The starting design is an 80-residue helical minibinder that rests mainly by its third helix against a bacterial rhodanese domain-containing protein.

Target sequence: MSNLEQLAYYQKKLSFEADSWDLYLALNAGENIVVVDGRSEEAYQREHIPGAINLPHKALCFNNTAELDKSKVYICYCDGIGCNGSTKTAMKLLTLGFQVKELIGGLDWWKRDGYATEGHQGRDGTPVSCGC

Starting binder sequence: SHLSREEEAELGRNRAAVVKYMVRQVVARGPPERYVEGFERLIAEADRAIAEGDDLGTRETLMDIMQLIDEAEDEIAAAQ

Folding the sequences together gives this model.
Amino acid sequence: MSNLEQLAYYQKKLSFEADSWDLYLALNAGENIVVVDGRSEEAYQREHIPGAINLPHKALCFNNTAELDKSKVYICYCDGIGCNGSTKTAMKLLTLGFQVKELIGGLDWWKRDGYATEGHQGRDGTPVSCGC
Amino acid sequence: SHLSREEEAELGRNRAAVVKYMVRQVVARGPPERYVEGFERLIAEADRAIAEGDDLGTRETLMDIMQLIDEAEDEIAAAQ
């Protein structure tokens, strides 16, 4: 791999990924995005990023995505770095014709950065619903 | 913007190439033979849909293949 090819790879990596700070800013600015939790329904109900929808990657199909707006960017996440569920969710959504990014660090890093969560065990933190 | 018919077909072929690569990676890990047979059947179905210009059928079949990959990976992990 040439130096230029490797540079292009890293630029694409940055463009296809968002970190917790990028997501926080995008949510508060009211950007045209949807946060997608690719984890199980049980994990989602326990705790998730505010406003996230749950699309478990093993159950993702045409039927449960038929009403989703394809003009939006779907930012997919899992528990954290050791979980490939967000990548599988992103690949399936791309195949269905959606625009996607991955949230690097997942729910784990979102919580480490001190942002609020929702669900049965949701916690207080930096709010993300204001488009200030 | 709308893709032309030719652009849709090329995208379908490119998506299929990525999914076929994923299948090769899983098959190399030695899943039960029923998965290999399933992959072969679904890949033939995807190739047929691509050749016929059936964009929806192509995407649906590629989703089916990715679902079968998940199942094969679960079987391989369970045997270890």

On helix 3, binder M63 nestles among target L60, K92, T95 and L96, with binder L62 and M66 alongside. At one end, binder L56 and E60 lean on target F62. At the other, the binder's acidic D70, E73 and D74 pair with target lysines. From helix 1, binder M22 reaches target M91. Every structure and outcome here is a computed prediction, not a laboratory measurement.

## Step 1: M63→E

With M63→E, predicted binding deteriorates relative to the starting design. The methionine lies against target L60, K92, T95 and L96, whereas the glutamate variant has no reliable placement. Burying a charge in this largely nonpolar patch is probably costly.

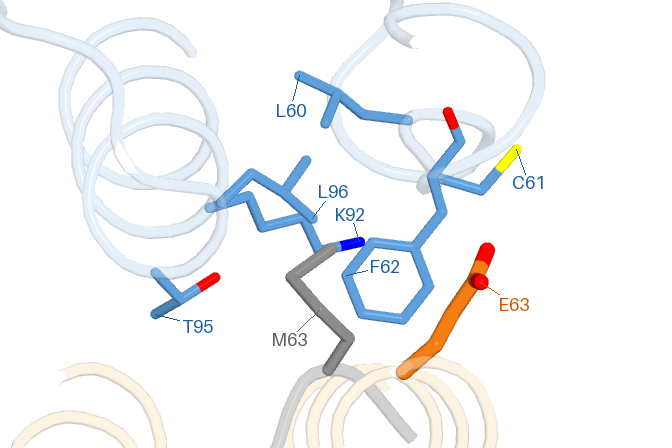
M63→E near target L60, K92, T95 and L96, with the old side chain gray, the new one orange and target residues blue. Throughout, dashed lines are the polar contacts of just the one model drawn; the text follows the consensus of the predictions, so the two can differ.

## Step 2: G38→A

G38→A leaves the predicted interaction about the same and is not kept. Neither residue makes lasting contact with the target from this helix 2 position. Elsewhere, binder Q67 gains a hydrogen bond to the backbone of target L60, without evident benefit.

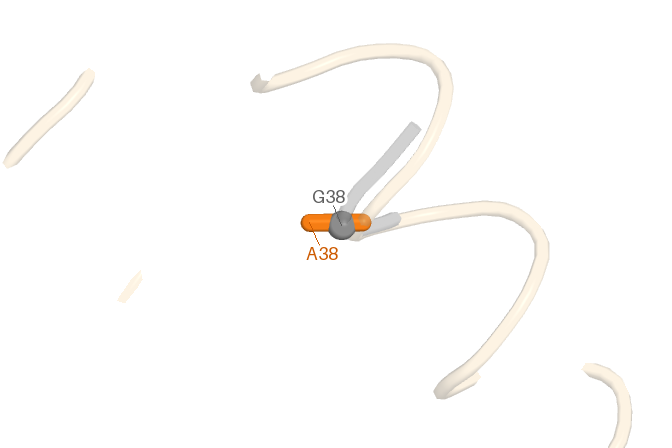
G38→A, with no target residue near enough to draw.

## Step 3: M63→F

The M63→F variant is predicted to be a worse binder than the start. Phenylalanine keeps the position nonpolar, yet no convincing complex emerges. Its rigid ring may fit poorly where flexible methionine settles between target L60 and L96.

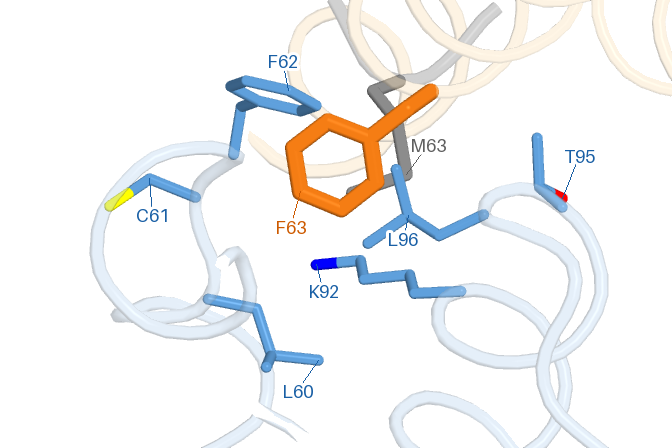
M63→F beside target L60, K92, T95 and L96.

## Step 4: M22→I + R59→D + D74→G

With M22→I + R59→D + D74→G, the binder is expected to hold less tightly. The original residues supply, respectively, packing against target M91, packing against target L96 and a salt bridge to target K58. Aspartate might relieve repulsion between binder R59 and target K70, but the variant's placement is uncertain, and no single mutation can be blamed.

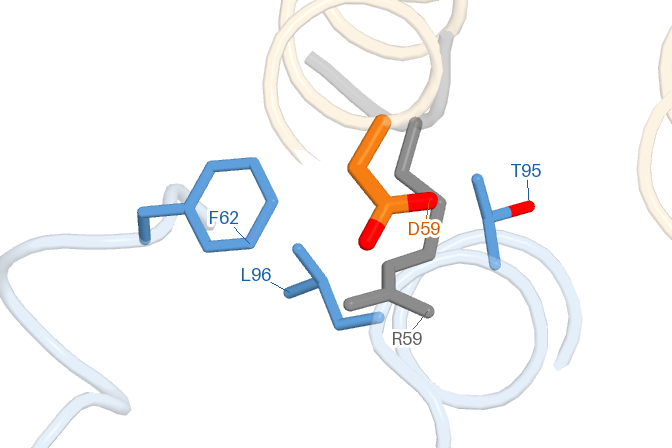
R59→D laid onto the earlier pose, near target F62, T95 and L96.

## Step 5: R59→H + E60→W + M63→L

In prediction, R59→H + E60→W + M63→L performs worse than the start. These helix 3 positions originally cover target F62, L96 and their neighbors, and the variant finds no dependable fit. Losing binder M63 could contribute, though its effect is not isolated.

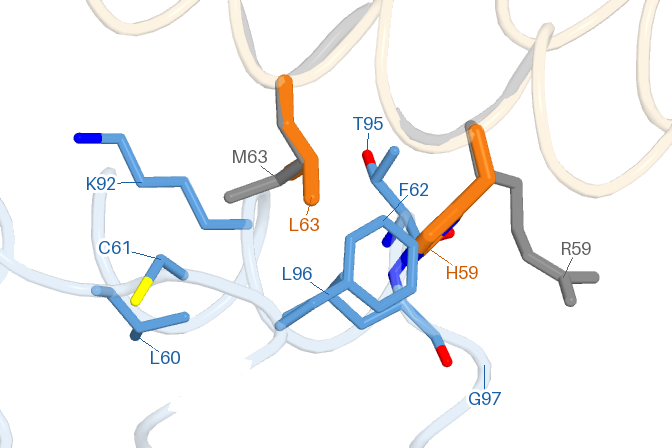
M63→L and R59→H laid onto the earlier pose, near target F62, K92, T95 and L96.

## Step 6: D74→S

The D74→S variant is modelled as a weaker binder than the start. Aspartate forms a salt bridge with target K58, which short, neutral serine cannot reproduce. The binding arrangement becomes uncertain, suggesting that this charge pair helps anchor helix 3.

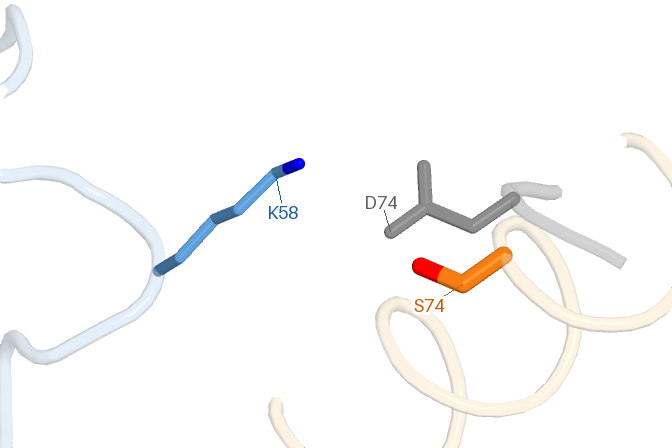
D74→S beside target K58.

## Step 7: L56→Q + E60→M + E73→H

After L56→Q + E60→M + E73→H, computed binding declines. Binder L56 and E60 originally touch target F62, while binder E73 pairs with target K88. Both ends of the interface change together, and either could explain why the variant cannot be placed reliably.

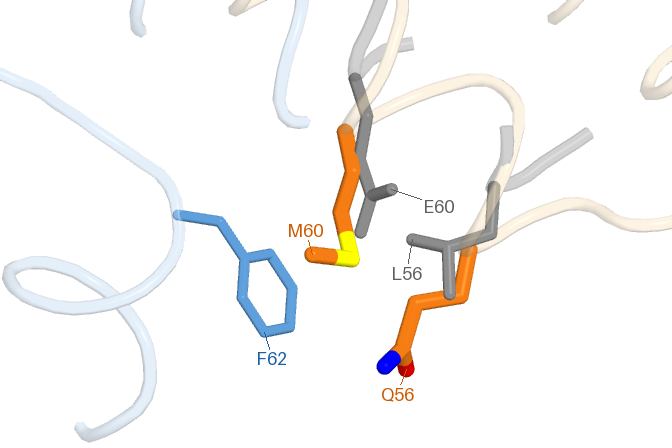
L56→Q and E60→M beside target F62.

## Step 8: D74→Y

D74→Y weakens the predicted interaction, so the start remains the best design so far. The charge that pairs with target K58 is gone, and no clear binding mode remains. Since bulky tyrosine and small serine both fall short, charge probably matters more than size.

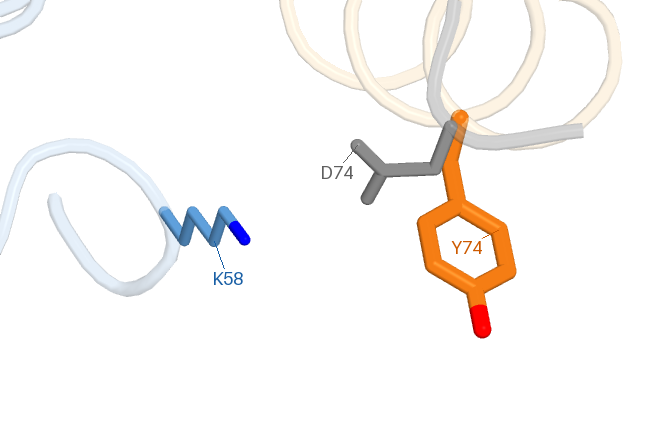
D74→Y beside target K58.

## Step 9: R15→I + E60→R + M66→L

The R15→I + E60→R + M66→L variant is predicted to be a far better binder, and all three mutations carry forward. On helix 1, R15 only grazes the target, whereas I15 packs against target L94 and T95. Binder R60 still meets target F62, and binder L66 keeps target K92 but releases T95.

Nearby, binder V18 replaces M22 against target M91. Binder R59 leaves target L96 and the like-charged K70, and hydrogen-bonds to the backbone of target T95. Better nonpolar fit and less repulsion are plausible causes, but the credit belongs to the combination.

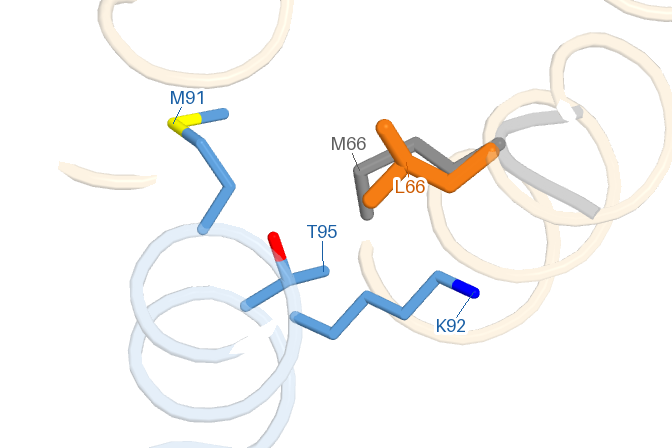
M66→L near target M91, K92 and T95.

## Step 10: V19→S

With V19→S, the binder is expected to bind far less tightly than the best design so far. Valine brushes target M91, while serine has no persistent contact. Binder R59 loses its hydrogen bond to target T95, although other contacts appear, including binder M22 with target M91. Valine may help position helix 1, since its direct contact hardly explains so large a loss.

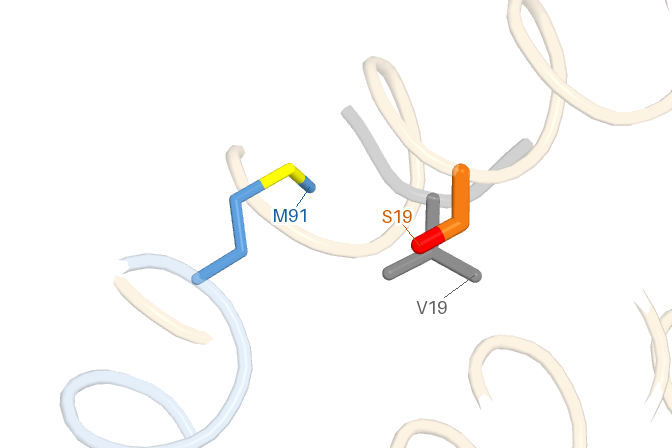
V19→S beside target M91.

## Step 11: M63→V + L66→F + Q67→R

M63→V + L66→F + Q67→R performs worse in prediction than the best design so far. Binder V63 retains target K92, T95 and L96, binder F66 adds target M91, and binder R67 reaches target C61. Meanwhile binder V18 loses target M91, perhaps displaced by the new ring. New contacts need not mean a better fit.

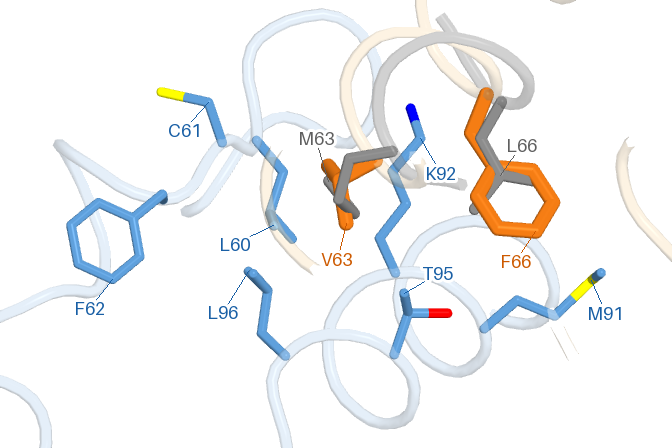
M63→V and L66→F near target M91, K92, T95 and L96.

## Step 12: E37→Q + R60→E + Q67→N

The E37→Q + R60→E + Q67→N variant is modelled as weaker than the best design so far. Binder position 37 stays off the interface, and position 60 stays against target F62. Binder N67 gains hydrogen bonds to target K92 and the L60 backbone. Those gains may be outweighed as binder V18 and R59 lose their packing against target M91 and T95, respectively.

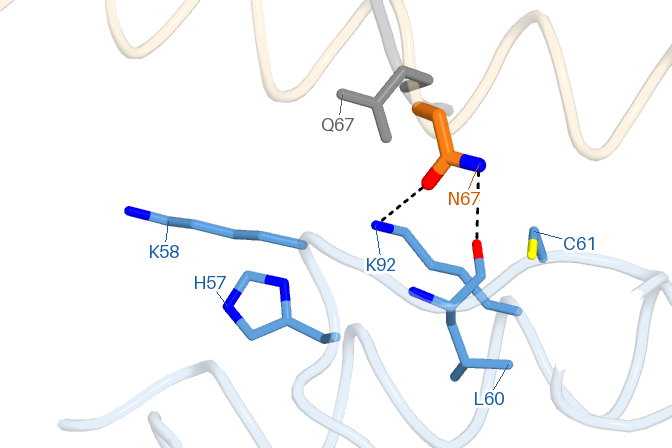
Q67→N near target K58, L60 and K92.

## Step 13: D70→K

With D70→K, predicted binding deteriorates sharply. Aspartate bridges target K88 and K92, whereas the lysine variant has no trustworthy placement. A positive charge between these lysines probably turns attraction into repulsion.

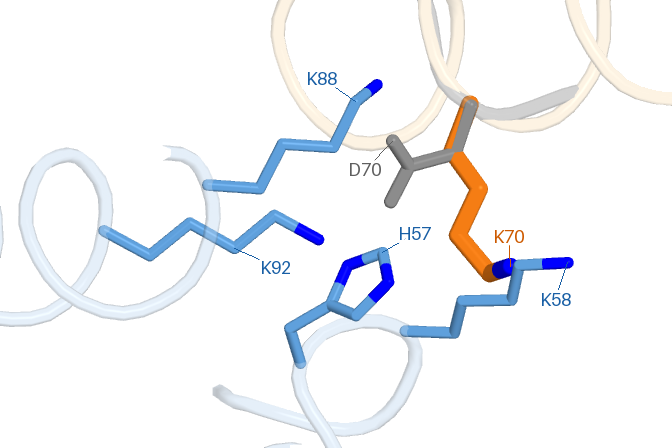
D70→K laid onto the earlier pose, near target H57, K58, K88 and K92.

## Step 14: Q67→H

Q67→H greatly strengthens the predicted interaction and is carried forward. Glutamine only skims target K58 and K92. Histidine packs against both and hydrogen-bonds to the backbone of target K58 and L60, while binder M63 regains target L60. The ring likely suits this loop because it combines a flat packing surface with nitrogens able to form hydrogen bonds.

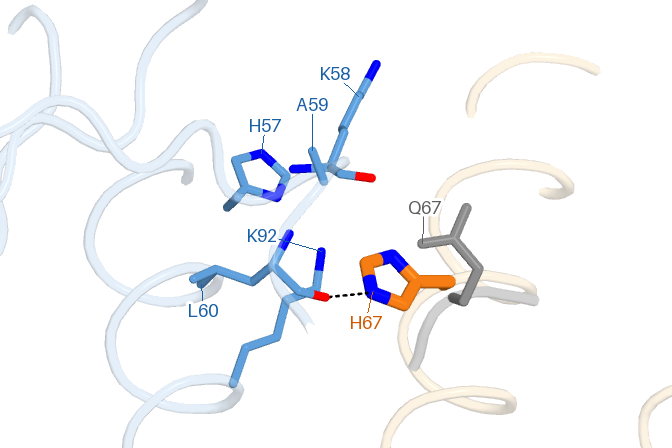
Q67→H near target K58, L60 and K92.

## Step 15: I15→K + V19→I + L66→V

The I15→K + V19→I + L66→V variant is predicted to be a far worse binder than the best design so far. Binder I15 rests on target T95, which the new K15 and I19 merely graze, while binder V66 keeps target K92. Binder V18 yields target M91 to binder M22, and binder R59 loses target F62 and T95. Helix 1 may be seated less well, though the mutations' effects cannot be separated.

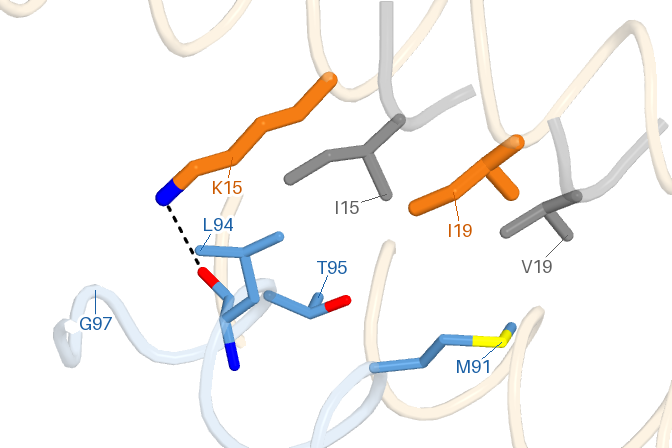
I15→K and V19→I near target M91, L94 and T95.

## Step 16: R60→K

With R60→K, the binder is expected to hold about as tightly, and arginine stays. In the best design so far, R60 only brushes target F62. Lysine packs against that ring and preserves the charge, so this contact seems to add little.

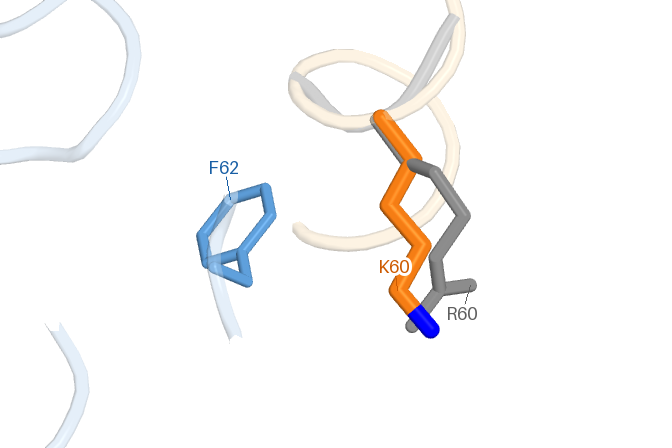
R60→K beside target F62.

## Step 17: V19→A + R59→K + D70→E

In prediction, V19→A + R59→K + D70→E performs far worse than the best design so far. Binder A19 loses valine's light touch on target M91, where binder M22 and L66 replace V18. Binder K59 gives up target F62 and T95 and sits near the like-charged target K70. The longer E70 keeps the salt bridge to target K92 and gains contacts with target H57 and K58, but only packs against target K88. Any of these shifts could contribute.

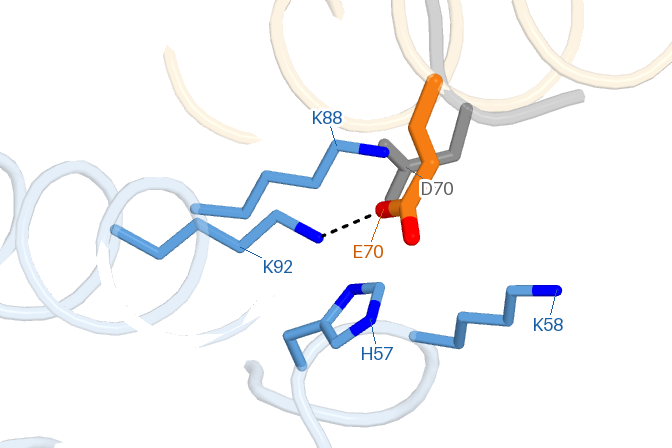
D70→E near target H57, K58, K88 and K92.

## The resulting design

The best design overall comes from step 14 and carries R15→I + E60→R + M66→L + Q67→H. It is predicted to bind far better than the start, with a confidently modelled interface.

Final binder sequence: SHLSREEEAELGRNIAAVVKYMVRQVVARGPPERYVEGFERLIAEADRAIAEGDDLGTRRTLMDILHLIDEAEDEIAAAQ

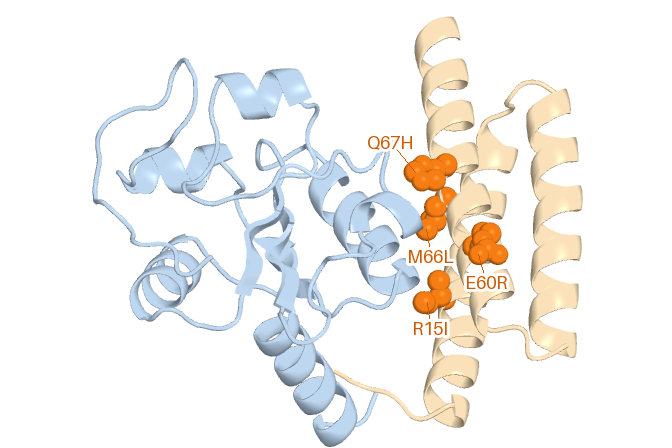
The final complex, with the target pale blue, the binder pale orange and side chains that differ from the start as orange spheres.

The predictions favor acidic side chains facing the target's lysines: binder D70 for target K88 and K92, binder E73 for target K88, and binder D74 for target K58. In the middle of helix 3, they favor histidine at 67 against the target's loop backbone and flexible methionine at 63 among target L60, K92, T95 and L96.

Around that center, the binder's nonpolar I15, V18, L56 and L66 meet target T95, M91, F62 and K92, respectively, and binder R59 lies across target F62 and T95. None of these is tested alone, so their individual roles are less certain. Binder position 60 accepts arginine or lysine.

The predictions argue against a positive charge at binder position 70, losing the acid at 74, and glutamate or phenylalanine at 63. They also favor keeping valine at 19, where serine is costly even though the position scarcely meets the target.